# Reading an antibody interface on a colicin E5-related ribonuclease

The residue that stands out at this site is a loop glutamate, which both antibody chains reach in the starting model. It belongs to a bacterial colicin E5-related ribonuclease (possibly just one domain of it), and the binder is an antibody Fv.

Target: MGGVTKRVTTQFEKKIEKQMGKRGWDKDSVNSTIESPHKTVSTRDTRWNSDGTRRDEPATAYIREDGHYVVRNDNDGTIVQISNLNKADWRSPFE

Starting Fv: VH: QVQLVQSGAEVKKPGSSVKVSCKASGYTFKYRYINWVRQAPGQGLEWMGRVNLNSGDTDYAEKFKKRVTITADKSTSTAYMELSSLRSEDTAVYYCARGNWPSFGAAYWGQGTLVTVSS VL: EIVLTQSPDFQSVTPKEKVTITCSANSALYAVYWYQQKPDQSPKLWVHGTSKRASGVPSRFSGSGSGTDFTLTINSLEAEDAATYYCHHAYGRRQTFGGGTKVEIK

Computed backbone of the complex, before any changes:
Amino acid sequence: MGGVTKRVTTQFEKKIEKQMGKRGWDKDSVNSTIESPHKTVSTRDTRWNSDGTRRDEPATAYIREDGHYVVRNDNDGTIVQISNLNKADWRSPFE
Amino acid sequence: QVQLVQSGAEVKKPGSSVKVSCKASGYTFKYRYINWVRQAPGQGLEWMGRVNLNSGDTDYAEKFKKRVTITADKSTSTAYMELSSLRSEDTAVYYCARGNWPSFGAAYWGQGTLVTVSS
Amino acid sequence: EIVLTQSPDFQSVTPKEKVTITCSANSALYAVYWYQQKPDQSPKLWVHGTSKRASGVPSRFSGSGSGTDFTLTINSLEAEDAATYYCHHAYGRRQTFGGGTKVEIK
Repeated sequence: MGGVTKRVTTQFEKKIEKQMGKRGWDKDSVNSTIESPHKTVSTRDTRWNSDGTRRDEPATAYIREDGHYVVRNDNDGTIVQISNLNKADWRSPFE
Repeated sequence: QVQLVQSGAEVKKPGSSVKVSCKASGYTFKYRYINWVRQAPGQGLEWMGRVNLNSGDTDYAEKFKKRVTITADKSTSTAYMELSSLRSEDTAVYYCARGNWPSFGAAYWGQGTLVTVSS
Repeated sequence: EIVLTQSPDFQSVTPKEKVTITCSANSALYAVYWYQQKPDQSPKLWVHGTSKRASGVPSRFSGSGSGTDFTLTINSLEAEDAATYYCHHAYGRRQTFGGGTKVEIK
């Protein structure tokens, strides 16, 4: 997938914005990671909907050289997951 | 052009502290981390820690975390490294250095600050 | 903490011969960086992203490797290449340098 960024607008829901503060991210660092990742990995957005159903939508993990990452839903640009920049012994779940 | 200009050489007594400054100029990069790296005479490079100039967030090497405090002044684009409880083995050249996003390799280095700890 | 072990500590090499420097990590990395340092000078970034030469670095230098094993190669040593070379990683929030490899002209 060689560095191609899909043309969606990144969306930050209130839950993720709160988590970003706790995990050491801000919107600029998220956007920079998506714009210029070290690598990308295809994954899935499997978040639960409010009606009790589970999503299964394409998403992309954008990974930095330090192993930290952001996951964005490919369809709507919603940030699904972020790694914890504040964790000193962080190990990426991606290869 | 990016420049990192450090404060001048210092001579310190054991048990005291030293605070070295590193002023960044040129232009603004994303992920503006300033790293601190030291080198004792005839020895290799040691990473001490880093600070994000925008957020002030820090990371420290385990060896130094109890004695080093790294800070940033965003308004002046200046990072500071303070090393306390100095010993003779802390005699070294102290460098600041930064990457060039998206690479985390240190593309820009300050001129180095010699800190000599002697009685 | 990720430890980088460089080998050898020292090489004395005849001009035009090949120099190989290795850097081994105790845990897998996405990238390493290489620096050249001459006496009384700041280090200079030489290779980044494991294999990408920094601006102005001669094509006789190449970096390679993945996972835990990385190499810096000088395919035909020149006099100005005499220096100490360090590998470095920035995986996670902490960074370390290798111990260095001093390269001299024989």

Nothing here is measured in a lab; the structures and the verdict on each mutation come from computer prediction. Numbering runs sequentially along each chain, and binder residues are labelled heavy-chain or light-chain. Each step is compared with the incumbent, the best design up to that point.

## The CDR1 loops and CDR-L3

Step 1 combines heavy-chain Y31P and light-chain Y33P. The first tyrosine has no consistent target contact, while the second hydrogen-bonds to and packs against that glutamate, target E65. The pair is expected to be a far weaker binder and is dropped. The model cannot place it confidently. Proline removes the bonding hydroxyl and constrains the backbone, but this step cannot apportion blame between the two positions.

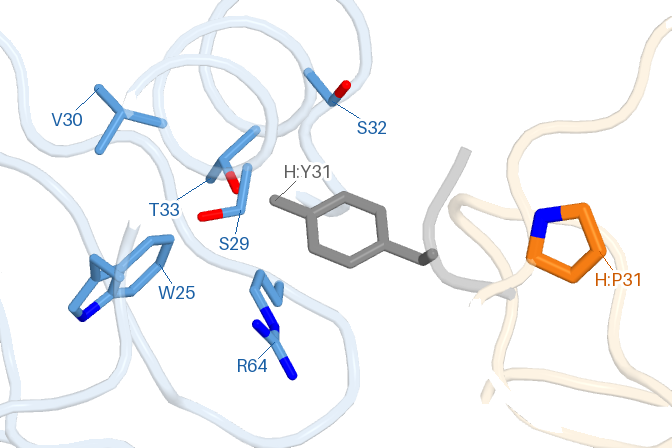
Heavy-chain Y31P near target S29, S32, T33 and R64, with the old side chain gray, the new one orange and target residues blue. These views use one predicted model apiece and draw its polar contacts as dashes; the text counts only contacts that most of the models share.

Step 2 is light-chain Y30L, in CDR-L1. The tyrosine lies against target H38, I63, E65, G67 and E95, and hydrogen-bonds to S92 and the F94 backbone. The variant is expected to be a stronger binder and becomes the incumbent. Leucine packs against E65 and makes a backbone hydrogen bond to H38, while light-chain R93 loses its packing on target L85. With fewer contacts, the gain has no obvious explanation, though a smaller side chain may let the loop settle more comfortably.

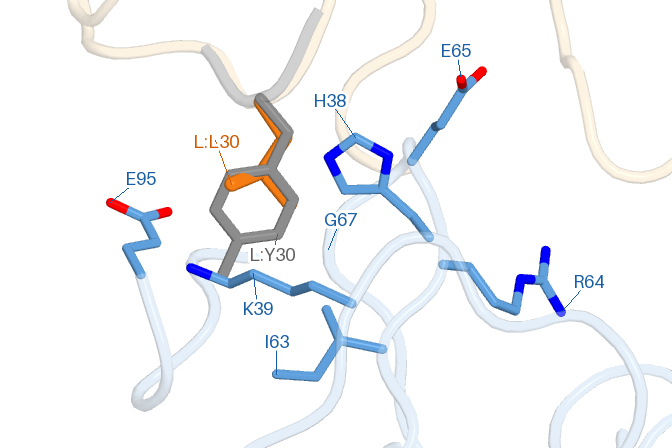
Light-chain Y30L beside target H38, I63, E65, G67 and E95.

Step 3, light-chain R93N, replaces a CDR-L3 arginine that rests on target N86 and hydrogen-bonds to its backbone. This design is expected to be a much stronger binder, and it takes over. Asparagine hydrogen-bonds to target H68 and the L85 backbone and packs against A88, although light-chain L30 gives up its H38 hydrogen bond and E65 contact. A short amide probably suits these nearby polar groups better than a long, flexible cation does.

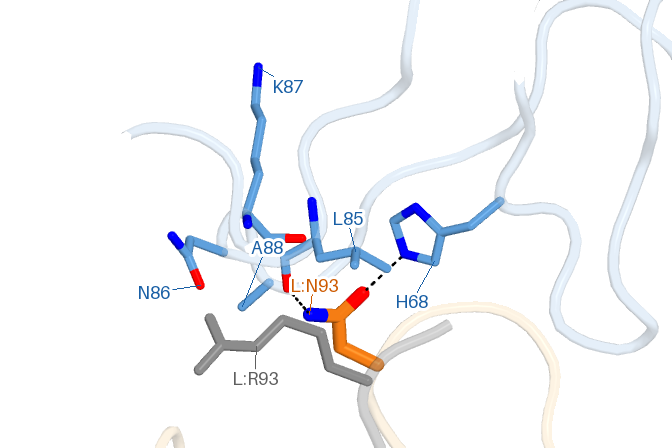
Light-chain R93N with target H68 and L85 through A88.

## The heavy chain along the helix and E65

Step 4 is heavy-chain W101Q. This CDR-H3 tryptophan packs against target S32, S36 and R64. The result is expected to be a far weaker binder, so tryptophan stays. Glutamine manages only a hydrogen bond to S32, and the salt bridge from heavy-chain K30 to target E35 disappears. The broad indole likely covers the helix and the arginine in a way a slender amide cannot.

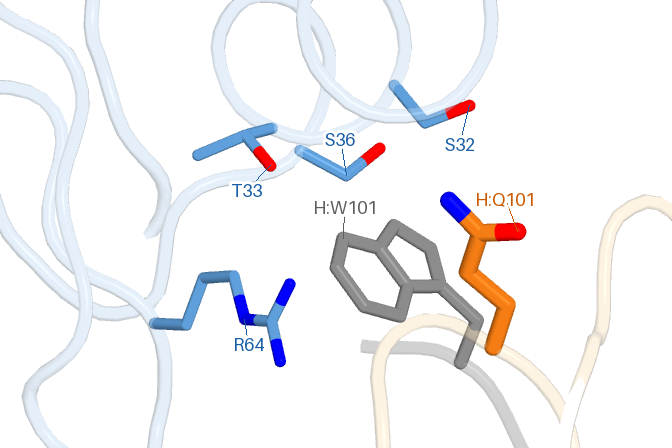
Heavy-chain W101Q against target S32, T33, S36 and R64.

In step 5, heavy-chain S103E changes a serine that only grazes target E65. It is expected to be a much weaker binder and is set aside. The new glutamate presses against E65, putting two negative charges together. Repulsion is the likely cause, and an extra hydrogen bond from light-chain N93 to the target K87 backbone does not make up for it.

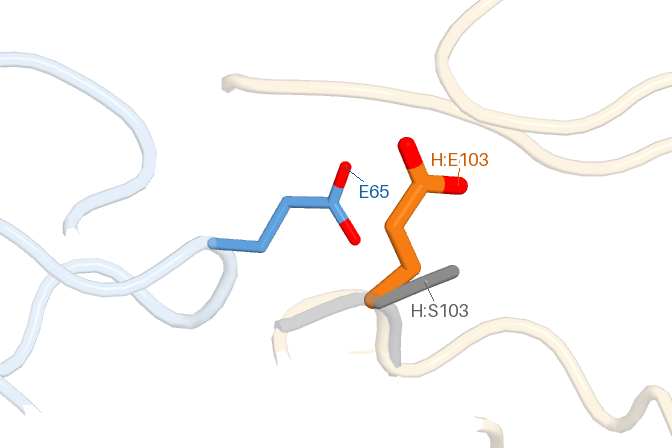
Heavy-chain S103E next to target E65.

Step 6, heavy-chain R32L, concerns a CDR-H1 arginine that forms a salt bridge with target D26. A weaker binder is expected, and the incumbent stands. Leucine finds no lasting contact, and heavy-chain K30 trades its E35 salt bridge for packing on target D28. Losing both ion pairs along this acidic edge plausibly accounts for the decline.

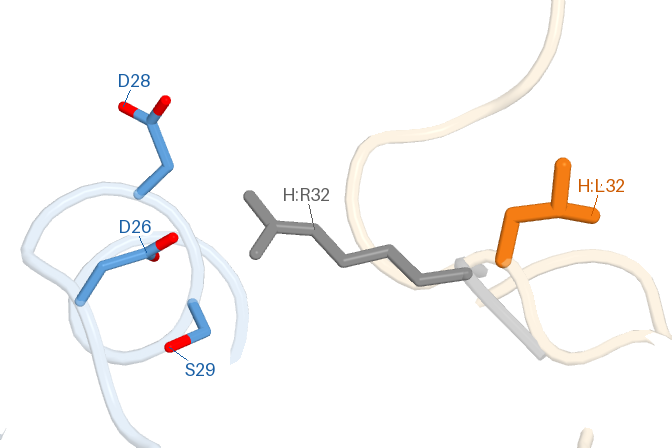
Heavy-chain R32L near target D26, D28 and S29.

## The light chain around E65 and D66

Step 7 is light-chain Y33D, at the tyrosine that packs on and hydrogen-bonds to target E65. The mutant is expected to be a far weaker binder and is discarded. No reliable pose emerges. Aspartate presumably loses the ring's packing and the hydroxyl's hydrogen bond while bringing a like charge toward E65.

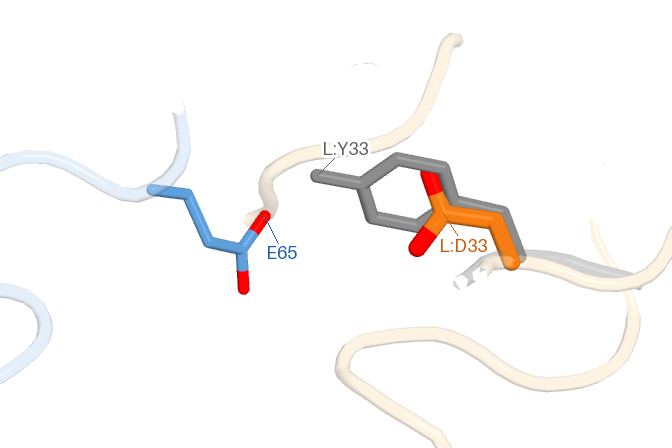
Light-chain Y33D, laid onto the earlier design's pose, with target E65.

Step 8 pairs light-chain G92L with light-chain N93Y. The glycine makes a backbone-to-backbone hydrogen bond with target D66, and the asparagine engages H68, L85 and A88. Together they are expected to give a much weaker binder, and neither is kept. The model finds no convincing placement. Two bulky side chains may crowd this polar patch, or losing the asparagine's bonds may be enough.

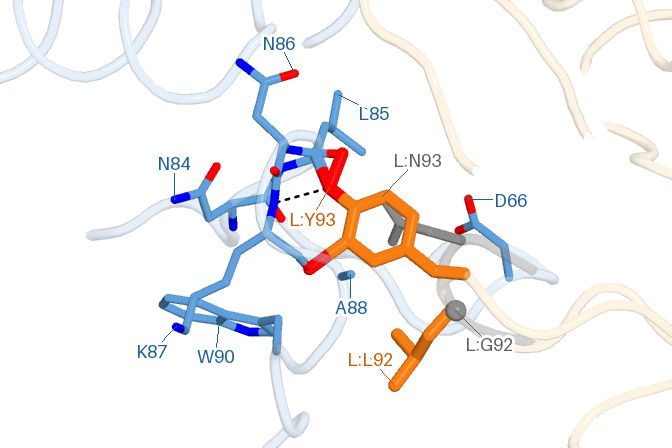
Light-chain G92L and N93Y near target D66, N84 through A88, and W90.

Step 9, light-chain Y33G, removes the side chain that bonds to and packs against target E65. This is expected to be a far weaker binder, so tyrosine remains. Glycine makes no steady contact, and heavy-chain R32 loses its bridge to target D26. Since glycine adds no charge, repulsion is evidently not needed for a loss here; the tyrosine's own contacts seem to matter.

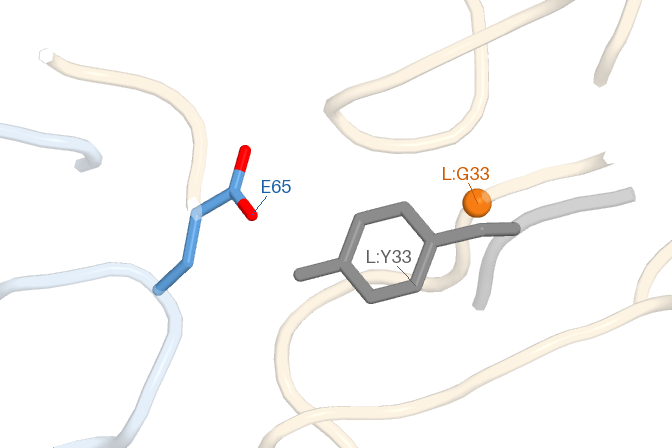
Light-chain Y33G facing target E65.

Step 10 is light-chain G49Y, in CDR-L2, where glycine just brushes target E65. The variant is expected to be a much weaker binder and goes no further. With no trustworthy pose the cause is uncertain, but there may be no room for another ring beside E65.

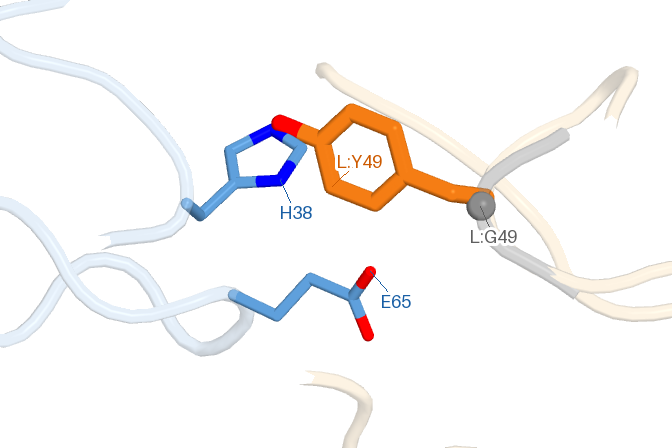
Light-chain G49Y, laid onto the earlier design's pose, with target H38 and E65.

## The target's C-terminal loop and its neighbours

Step 11 tries light-chain Y91K. The tyrosine packs against target D66 and R91 and hydrogen-bonds to E95 and the S92 backbone. Predicted binding is about the same, and the incumbent is retained. Lysine forms a salt bridge with E95, and heavy-chain S103 gains a hydrogen bond to target E65. These polar contacts appear to offset the lost aromatic packing.

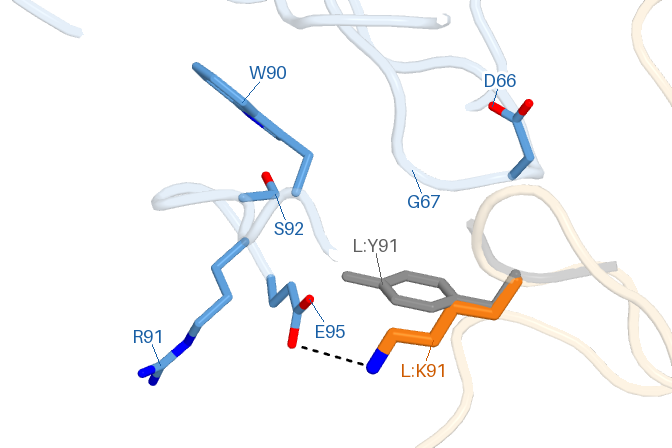
Light-chain Y91K among target D66, G67, W90, R91, S92 and E95.

Step 12, heavy-chain Y33H, alters a tyrosine in only glancing contact with target R64 and L85. The mutant is expected to be an equally good binder, more or less, and is not adopted. Histidine makes no consistent contact. Heavy-chain R32 loses its bridge to target D26 while light-chain L30 regains contacts with H38 and E65, changes that may cancel out.

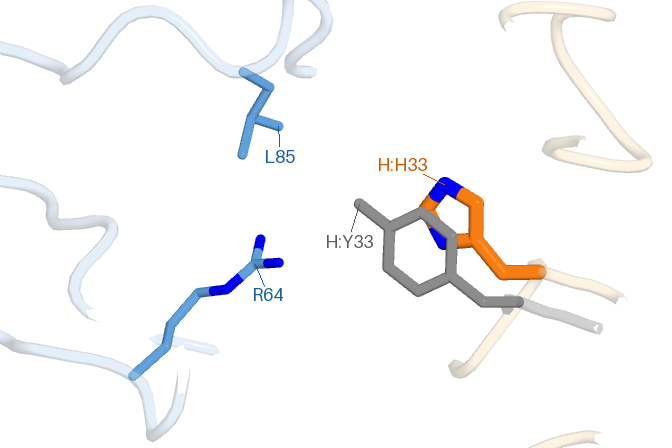
Heavy-chain Y33H near target R64 and L85.

Step 13 combines light-chain A31S and light-chain G92I. The alanine packs against target E65, and the glycine bonds backbone to backbone with D66. This combination is expected to be a far weaker binder and is rejected. It cannot be docked with confidence. Isoleucine's branching next to the backbone could disturb the D66 bond, but the serine may contribute too.

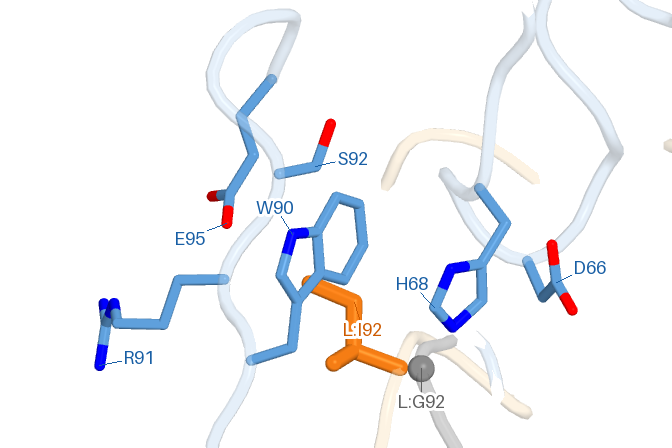
Light-chain G92I with target D66, H68, W90, R91, S92 and E95.

Step 14 brings heavy-chain D57N together with light-chain G92K. The CDR-H2 aspartate scarcely reaches target G24 and N86, and the glycine holds its backbone bond to D66. The double mutant is expected to be a stronger binder and becomes the incumbent.

Heavy-chain N57 now packs against and hydrogen-bonds to target N86. Light-chain K92 keeps the D66 bond, adds hydrogen bonds to the backbones of D89 and W90, packs against both, and forms a salt bridge with E95. Light-chain N93 and R94 pick up contacts with target K87 and D89, respectively. So this position can take more than glycine, and a flexible cation may suit its acidic surroundings better than leucine or isoleucine. Neither mutation is tested alone, however, so the credit belongs to the pair.

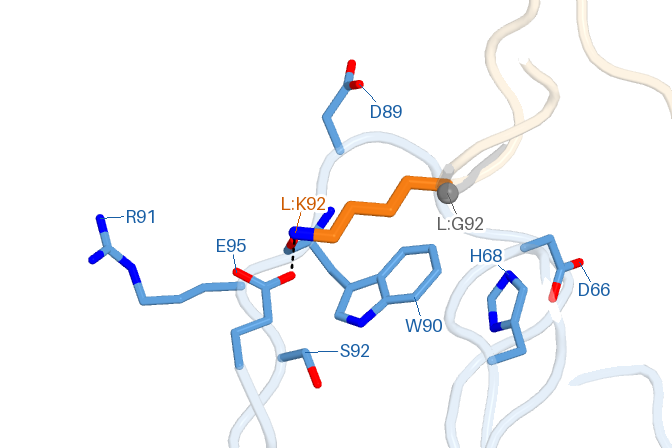
Light-chain G92K with target D66, H68, D89, W90 and E95.

## The R64 to D66 segment

Step 15 is heavy-chain F104R. The phenylalanine packs against target R64 and D66, and its backbone hydrogen-bonds to E65. A much weaker binder is expected, so phenylalanine stays. Arginine keeps only a faint contact with E65, and heavy-chain R32, heavy-chain P102 and light-chain K92 each lose a contact. Despite the nearby acids, this spot seems to need a flat ring, and target R64 may repel an added positive charge.

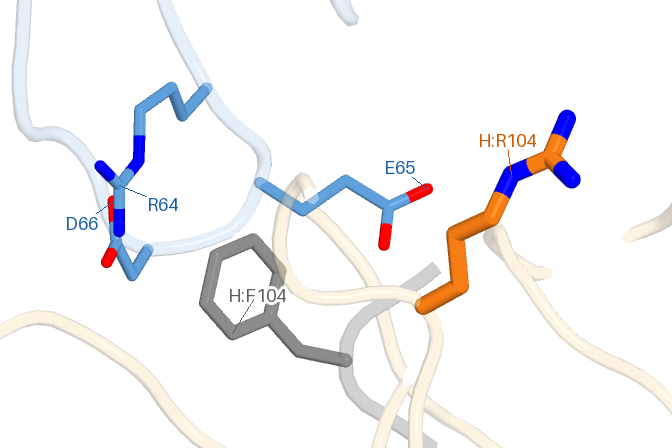
Heavy-chain F104R beside target R64, E65 and D66.

Step 16 tests light-chain Y33P alone, again replacing the tyrosine that bonds to and packs on target E65. It is expected to be a far weaker binder and is not kept. The model gives no dependable pose. As with aspartate and glycine, losing the tyrosine's hold on E65 is the simplest explanation. This mutation could account for step 1 by itself, leaving the effect of heavy-chain Y31P unknown.

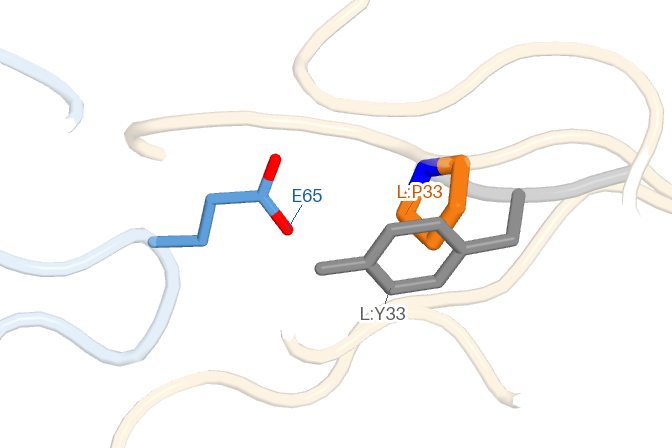
Light-chain Y33P opposite target E65.

## What the target wants

The best design is the one from step 14, carrying light-chain Y30L, G92K and R93N plus heavy-chain D57N. It is expected to be a far stronger binder than the starting Fv, and its interface is modelled with confidence.

Final Fv: VH: QVQLVQSGAEVKKPGSSVKVSCKASGYTFKYRYINWVRQAPGQGLEWMGRVNLNSGNTDYAEKFKKRVTITADKSTSTAYMELSSLRSEDTAVYYCARGNWPSFGAAYWGQGTLVTVSS VL: EIVLTQSPDFQSVTPKEKVTITCSANSALLAVYWYQQKPDQSPKLWVHGTSKRASGVPSRFSGSGSGTDFTLTINSLEAEDAATYYCHHAYKNRQTFGGGTKVEIK

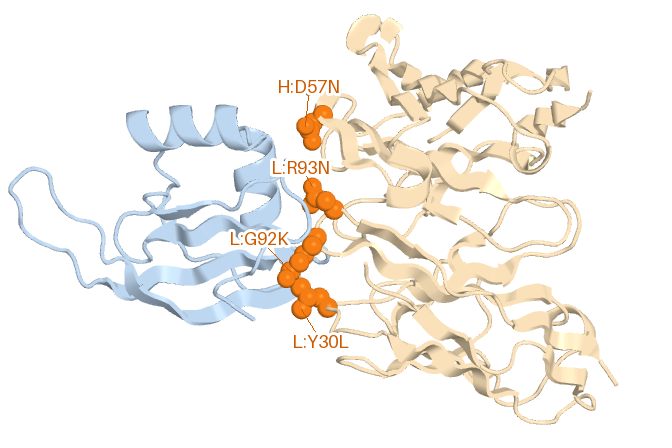
The final complex, with the target pale blue, the binder pale orange and the side chains that differ from the start as orange spheres.

The predictions favor an aromatic core: light-chain Y33 packing on and hydrogen-bonding to target E65, heavy-chain W101 covering the helix and R64, and heavy-chain F104 lying against R64 and D66. Around it they favor positive side chains that reach target acids, with heavy-chain K30 at E35 and R32 at D26. They also prefer a short amide at light-chain 93, facing target H68 and the L85 backbone, and leucine over tyrosine at light-chain 30. Light-chain K92, reaching target E95, and heavy-chain N57, bonding to N86, are favored as a pair. Light-chain 91 tolerates lysine and heavy-chain 33 tolerates histidine.

The same predictions argue against acids beside target E65, a large ring at light-chain 49, and replacing the core aromatics. Branched hydrophobic residues at light-chain 92 also look risky, though they are only seen alongside other mutations.